# Editing a nanobody against an EssD-like domain protein

The target, a type VII secretion system EssD-like domain-containing protein from Pseudomonadota (possibly just one domain of it): MGLSDSGLHAKYRHNENGSLKSATAKIRTEDLGKGTSTNSSSRIFARNLGCEGDDAGHAIGNRLGGSGGKSNVFPQAPSVNRGEFRDFEGDVAESVKRGSNVIVRVVPQYDEGSTRPHSILYQARVDGSTESRIFLNPCSCNC

The starting binder, a 113-residue nanobody: EVQLVESGGGVVQPGGSLRLSCVASRIISRLFVIAWYRQTPGNQRDWLATISNDDKTYYADSVKGRFTVSRDNAKNTVYLQMNSLRPEDTALYYCRDLADDYWGQGTLVTVSS

Predicted structure:
């Protein structure tokens, strides 16, 4: 109820140090393919929290309707984006296309005091059944 | 409500082994994603290992090959098997429920000759 043409309805929480604590969204069929690319502001934000070689990774994926803005990005190793993380987002998109009720929750994991996550917990609730995945986020720079 | 309790800490010689346990209280019947952390004196807590609800496991480089995380869902318990222990592994070890952000109280491991 209260749907809008303006994009994905998501909730974001951030830690006191500015890093992403969690992103949660209900993904609907009309959200697919409506995400936006990162911009200079979000890339600077992610670089400041992570390391030189990091991308500004979408927490809620672009293909799932996720924004490229600062609220939805975390510093992510480029190599992580190409495989398992992307594949899991694809599985979620397929569930949405089939008409399933889909809620995703993305929770970057940190060493205490750190602003760069060492891994990402990804939870997808599909028609009441929850799958959880962990994606490593190895640092290739001087972290 | 959930309570996490670590146990199995103690004193061991370098090269020795210990197995830590993380048990969820009877109030919660599930463990989704559990991580182990440790805290050395004067430092913040560092991540060591995570086990997901599909039993895939993940390790920090500092412990890979020496530590193994596992679970027994019938006992609602997650284990951390620590082998080839070194003095620098001396720390307070915590388990953490990543889904609901609960921490245990910690169990002390001391590695000294």
């Amino acid at each position: 109820m209260g749907l809008s043409d303006s994009g994905l309805h998501a909730k974001y929480r951030h830690n006191e140090n500015g890093s992403l604590k969690s992103a949660t969204a209900k993904i609907r069929t009309e959200d697919l393919g409506k995400g936006t690319s990162t911009n200079s502001s979000s890339r600077i934000f992610a670089r400041n929290l992570g390391c030189e070689g990091d991308d500004a990774g979408h927490a809620i994926g672009n293909r799932l309707g996720g924004s490229g803005g600062k609220s939805n990005v975390f510093p992510q190793a480029p190599s992580v984006n190409r495989g398992e993380f992307r594949d899991f987002e694809g599985d979620v998109a397929e569930s949405v296309k089939r008409g399933s009720n889909v809620i995703v929750r993305v929770v970057p994991q940190y060493d205490e005091g750190s602003t760069r996550p060492h891994s990402i917990l990804y939870q997808a609730r599909v028609d009441g059944s929850t799958e959880s995945r962990i994606f490593l986020n190895p640092c290739s720079c001087n972290c | 409500e959930v309570q996490l309790v670590e146990s199995g800490g103690g004193v061991v010689q370098p090269g020795g082994s210990l197995r830590l346990s993380c048990v969820a209280s009877r109030i919660i019947s599930r463990l989704f994603v559990i991580a182990w952390y440790r805290q050395t004196p004067g430092n913040q807590r560092d991540w060591l290992a995570t086990i997901s609800n599909d039993d895939k496991t993940y390790y920090a480089d500092s412990v890979k090959g020496r530590f193994t995380v596992s679970r027994d869902n019938a006992k609602n318990t997650v284990y951390l098997q620590m082998n080839s222990l070194r003095p620098e592994d001396t720390a307070l070890y915590y388990c953490r429920d990543l889904a609901d952000d609960y921490w245990g109280q910690g169990t002390l491991v001391t590695v000294s000759s």

Numbering runs sequentially along each chain, without an antibody scheme. The site combines target strand residues, including Arg105, Gln109, His118, Leu121, Ile134 and Leu136, with a loop from Tyr110 to Gly113. The nanobody's CDRs lie against the strands, while its framework residues 37 and 44 to 47 meet the loop.

Every structure and outcome here comes from computation, and no affinity has been measured. Each variant is compared with the template, meaning the best design so far.

## Variant 1: Asn53 to Asp, Leu98 to Ile, Ala99 to Glu

The binder gets aspartate in place of Asn53, isoleucine in place of Leu98 and glutamate in place of Ala99. In CDR2, Asn53 grazes target Thr130 and Ser132. In CDR3, Leu98 rests against target Gln109, and Ala99's backbone hydrogen-bonds to target Arg105.

The combination is predicted to bind far worse. No reliable pose emerges, and this variant alone cannot show which edit is responsible.

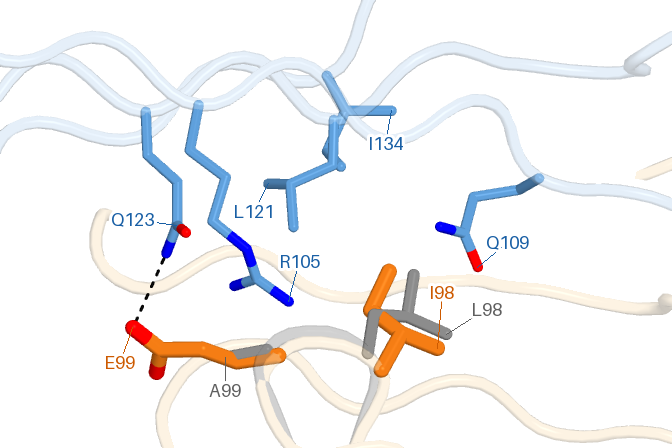
Ile98 and Glu99 near target Arg105, Gln109, Leu121 and Gln123, with old side chains gray, new ones orange and target residues blue. Each close-up shows one of several predicted models, with close polar atoms joined by dashes; the description keeps to bonds found in a majority of the models.

## Variant 2: Thr57 to Pro, Leu98 to Ile, Ala99 to Glu

The same two CDR3 edits now come with proline in place of Thr57, a CDR2 residue with no lasting target contact.

This set is predicted to strengthen binding and becomes the template. Pro57 stays clear of the target, and Ile98 still meets Gln109. Glu99 keeps the backbone bond to Arg105 and adds hydrogen bonds to target Gln123 and Ser132, which alanine's methyl cannot make. Those bonds may help, though the three edits share the credit.

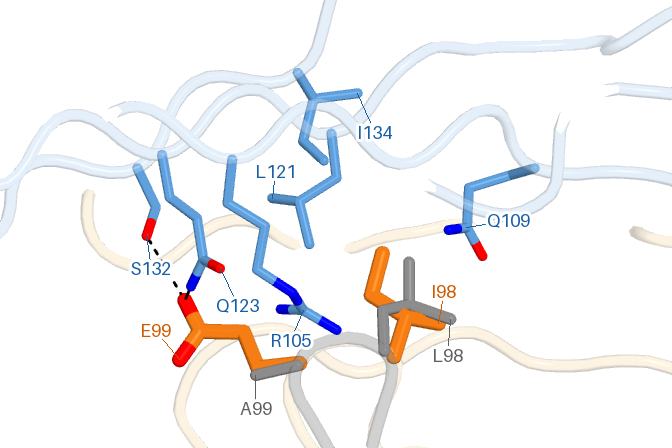
Ile98 and Glu99 with target Arg105, Gln109, Leu121, Gln123 and Ser132.

## Variant 3: Asn53 to Asp

Here the only edit is aspartate in place of Asn53, which lightly touches target Ser132.

Predicted binding is far weaker, with no dependable pose. Since the two side chains are similar in size, the added charge or the lost amide donor is the likely trouble. This edit could also account for variant 1.

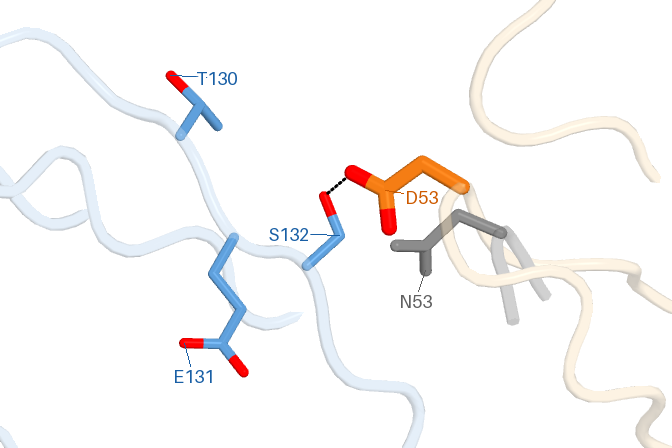
Aspartate at binder position 53, with target Thr130, Glu131 and Ser132.

## Variant 4: Val33 to Ile

CDR1 takes isoleucine in place of Val33, which sits against target Ile134.

The variant is predicted to bind far better and is the new template. Ile33 makes only glancing contact with target Leu121, Ser132 and Ile134, and Glu99 loses its bond to Ser132. An extra carbon may suit this largely hydrophobic patch, but the contacts do not explain so large a gain.

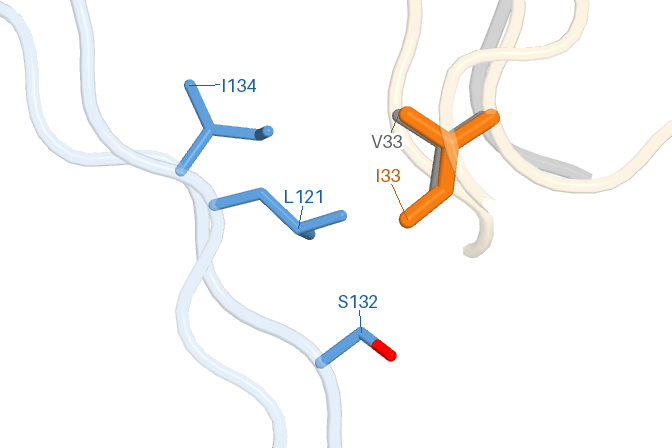
Isoleucine in place of Val33, beside target Leu121, Ser132 and Ile134.

## Variant 5: Ser52 to Ile

This variant has isoleucine in place of Ser52, a CDR2 residue that just reaches target Ile134.

The edit is predicted to weaken binding and is dropped. Ile52 does pack against Ile134, so more hydrophobic contact is not automatically useful. Perhaps CDR2 accommodates a small polar residue more easily.

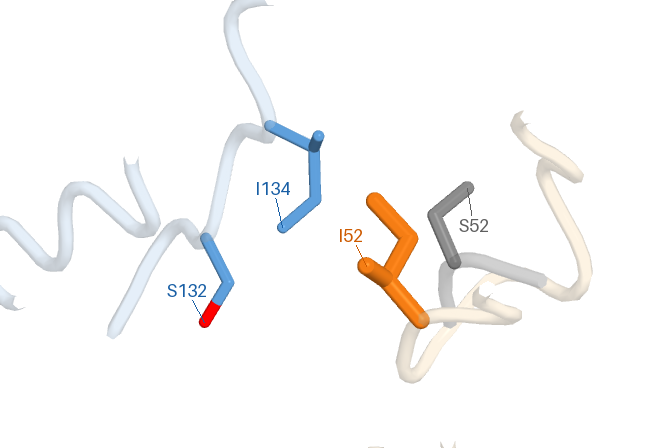
Isoleucine in place of Ser52, near target Ser132 and Ile134.

## Variant 6: Asn53 to Asp

Aspartate in place of Asn53 is now tested with Ile33 present. The asparagine still brushes target Ser132.

Once more the variant is predicted to bind far worse and has no trustworthy pose. The cost evidently carries across templates, despite how little Asn53 touches.

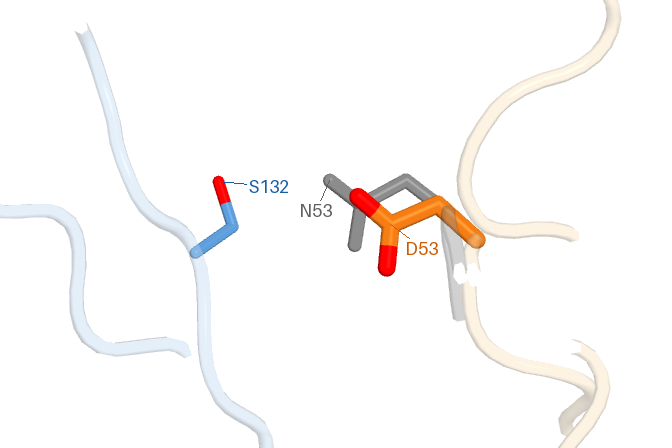
Aspartate in place of Asn53, with target Ser132.

## Variant 7: Glu99 to Lys

The edit is lysine in place of Glu99, which hydrogen-bonds to target Gln123 and, through its backbone, to Arg105.

This is predicted to weaken binding greatly, and the complex has no clear arrangement. Lysine's amine cannot accept a hydrogen bond as glutamate does, and a positive charge near Arg105 is plausibly unwelcome.

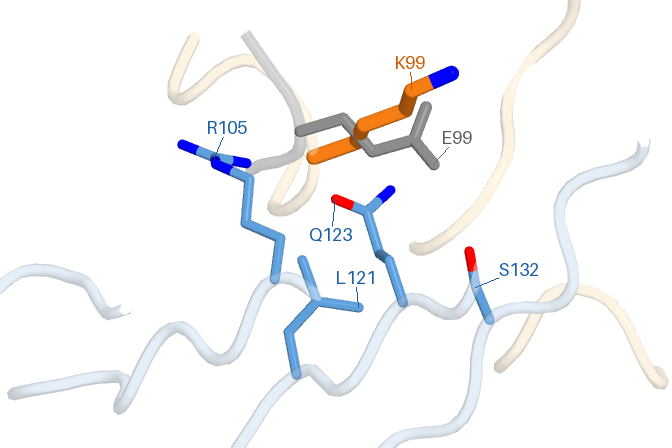
Lysine in place of Glu99, with target Arg105, Leu121, Gln123 and Ser132.

## Variant 8: Ile98 to Leu

Leucine in place of Ile98 restores the starting residue. In this template, the isoleucine packs against both target Gln109 and Leu121.

The reversion is predicted to bind far worse. Leu98 keeps only the Gln109 contact. Elsewhere, binder Tyr37 loses its bond to the backbone of target Tyr110, binder Arg45 stops packing on target Glu112, and binder Lys56 comes near the like-charged target Arg133. Isoleucine branches closer to the backbone, and that shape seems to help seat the wider interface.

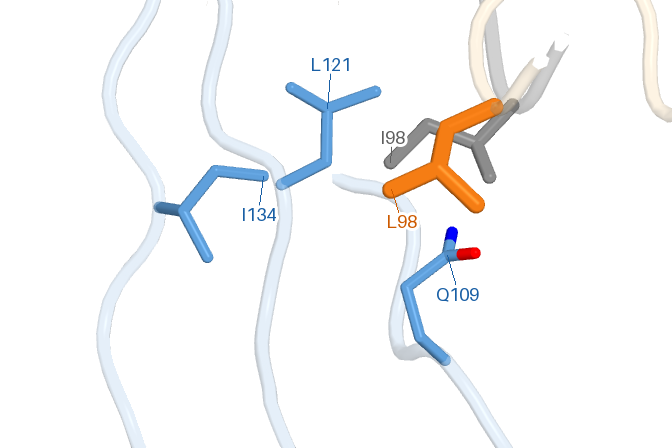
Leucine in place of Ile98, with target Gln109, Leu121 and Ile134.

## Variant 9: Ser52 to Ile, Tyr58 to Gly, Glu99 to Thr

This binder carries isoleucine in place of Ser52, glycine in place of Tyr58 and threonine in place of Glu99. Ser52 skims target Ile134, Tyr58 in CDR2 covers Ile134 and Leu136, and Glu99 bonds to Arg105 and Gln123.

Together they are predicted to weaken binding sharply, leaving no convincing pose. Glycine removes the ring and threonine may be too short to reach Gln123, but their effects cannot be separated from that of Ile52.

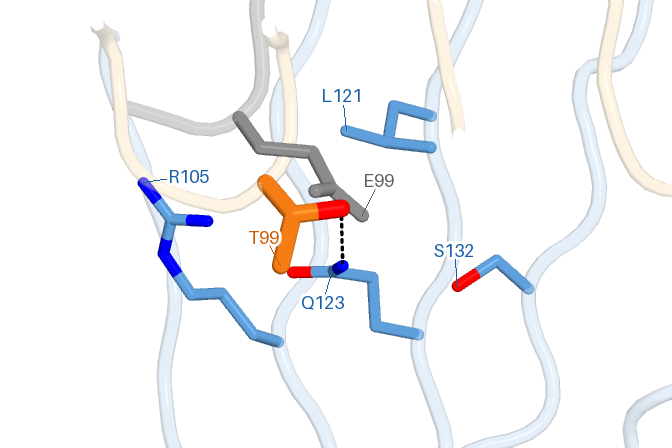
Threonine in place of Glu99, with target Arg105, Leu121, Gln123 and Ser132.

## Variant 10: Tyr58 to Trp

The binder receives tryptophan in place of Tyr58, whose ring lies on target Ile134 and Leu136.

It is predicted to bind far worse. Trp58 touches the same pair, but the pose shifts and Glu99 loses its backbone bond to Arg105. The larger ring probably fits only by displacing the binder.

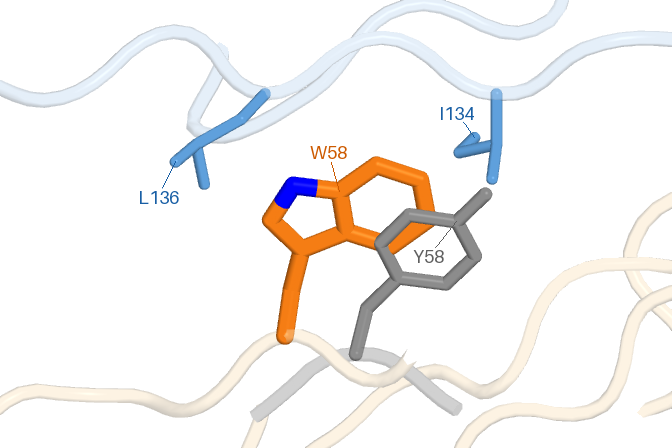
Tryptophan in place of Tyr58, against target Ile134 and Leu136.

## Variant 11: Asn53 to Lys, Tyr58 to Ala, Ile98 to Leu

The edits are lysine in place of Asn53, alanine in place of Tyr58 and leucine in place of Ile98. On the target, the old residues respectively graze Ser132, cover Ile134 and Leu136, and contact Gln109 and Leu121.

The trio is predicted to bind far worse, without a settled pose. Leu98 is costly by itself, so this says little about the other two edits individually.

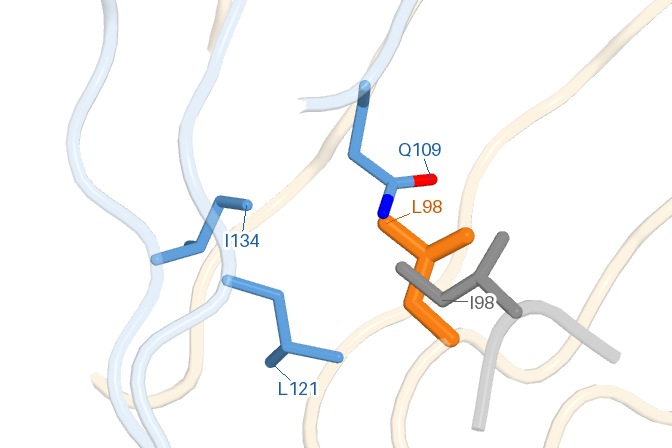
Leucine at binder position 98, with target Gln109, Leu121 and Ile134.

## Variant 12: Arg96 to Gly

CDR3 has glycine in place of Arg96, which makes only marginal contact with target Gln109.

Binding is predicted to weaken greatly, and no credible pose remains. So small a contact hardly explains this. The arginine may help support CDR3's shape, whereas glycine would loosen it.

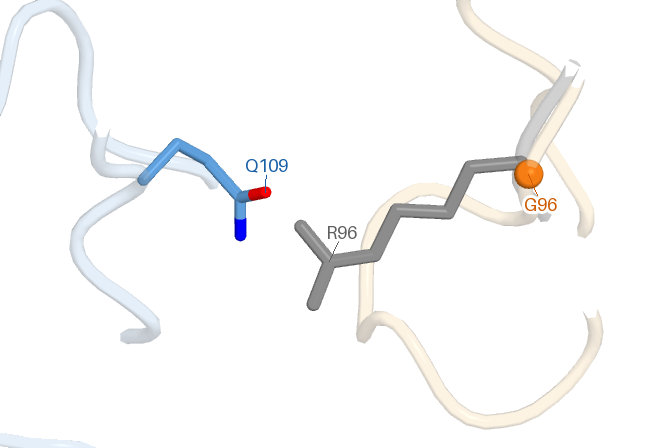
Glycine in place of Arg96 near target Gln109, with the variant overlaid on the earlier design's pose.

## Variant 13: Phe32 to Leu

Next comes leucine in place of Phe32, a CDR1 residue with no persistent target contact.

This variant is predicted to bind better and takes over as the template. Leu32 has no steady contact either, so any benefit is presumably indirect, perhaps through how CDR1 positions the neighboring Ile33.

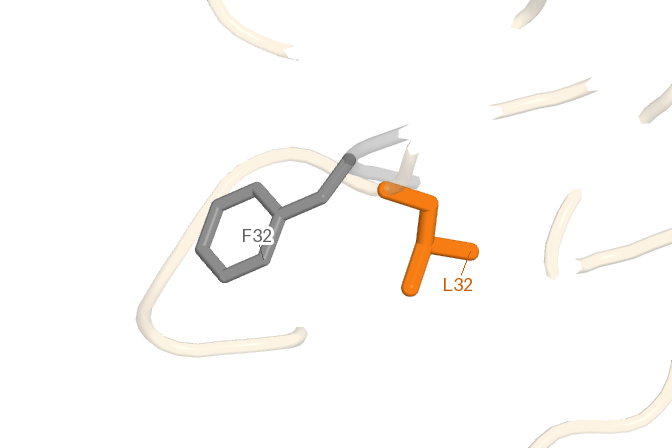
Leucine in place of Phe32, with no target residue close enough to draw.

## Variant 14: Arg30 to Phe

Also in CDR1, the edit is phenylalanine in place of Arg30, which just brushes target Thr130.

The change is predicted to weaken binding severely, and the pose becomes uncertain. A flexible, charged side chain may suit this edge better than a hydrophobic ring, though the contacts offer little evidence.

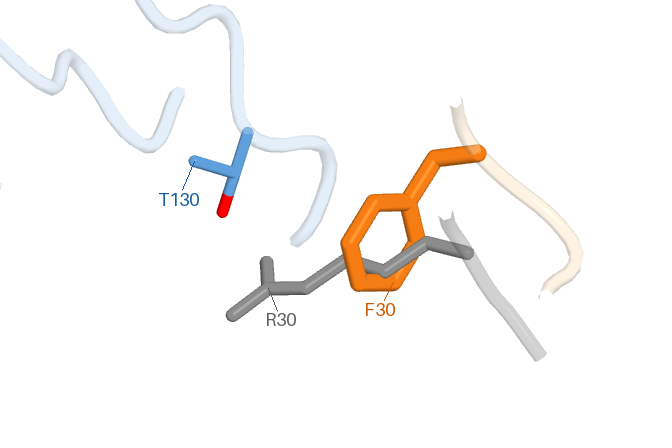
Phenylalanine in place of Arg30, with target Thr130.

## Variant 15: Tyr58 to Leu, Arg96 to Tyr, Glu99 to Leu

This variant combines leucine in place of Tyr58, tyrosine in place of Arg96 and leucine in place of Glu99. Tyr58 packs on target Ile134 and Leu136, Arg96 skims Gln109, and Glu99 bonds to Arg105 and Gln123.

The result is predicted to bind far worse. Leu58 and Tyr96 keep their predecessors' partners, while Leu99 trades both hydrogen bonds for packing on target Leu121. Binder Tyr37 gains a bond to target His118, and binder Trp47 now contacts target Leu136. These additions apparently fail to compensate, though no single edit can be blamed.

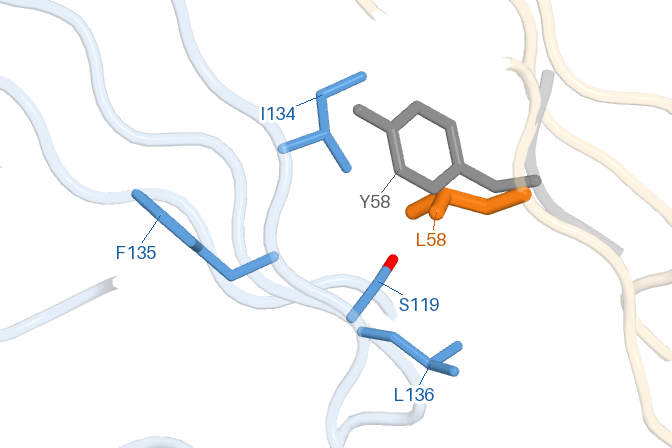
Leucine in place of Tyr58, with target Ser119, Ile134, Phe135 and Leu136.

## What this target wants from a binder

The best design is variant 13: EVQLVESGGGVVQPGGSLRLSCVASRIISRLLIIAWYRQTPGNQRDWLATISNDDKPYYADSVKGRFTVSRDNAKNTVYLQMNSLRPEDTALYYCRDIEDDYWGQGTLVTVSS

It carries Leu32, Ile33, Pro57, Ile98 and Glu99. It is predicted to bind far better than the start, with a confidently modelled interface.

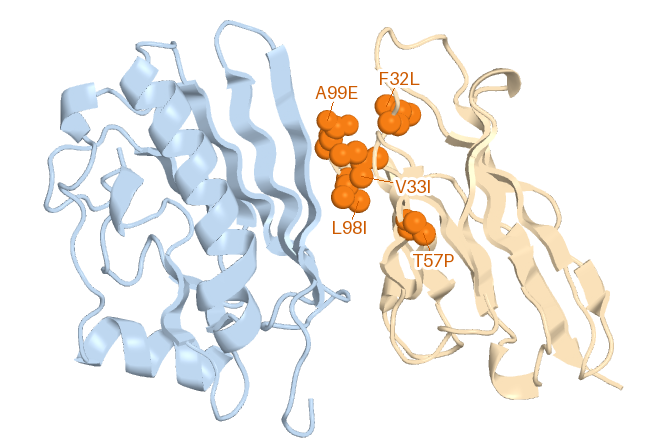
The final complex, with the target pale blue, the binder pale orange and side chains that differ from the start as orange spheres.

The modelled interface rests partly on framework residues that no variant edits. Binder Tyr37 and Trp47 hydrogen-bond to target Tyr110 and Asp111, and Trp47 also packs on His118. Binder Gln44 and Arg45 hold target Glu112, with Arg45 supplying hydrogen bonds and a salt bridge.

On the strands, the predictions favor tyrosine at binder position 58 over target Ile134 and Leu136, and isoleucine at 98 against Gln109 and Leu121. At 99 they favor glutamate, bonding to Gln123 while its backbone holds Arg105. They also prefer isoleucine at 33 and leucine at 32, despite little or no direct contact. Pro57 is never tested alone.

The predictions argue against aspartate at 53, lysine at 99, leucine at 98, and extra bulk at 52 or 58. They also favor keeping Arg30 and Arg96, a reminder that a residue that hardly touches the target is not necessarily free to change.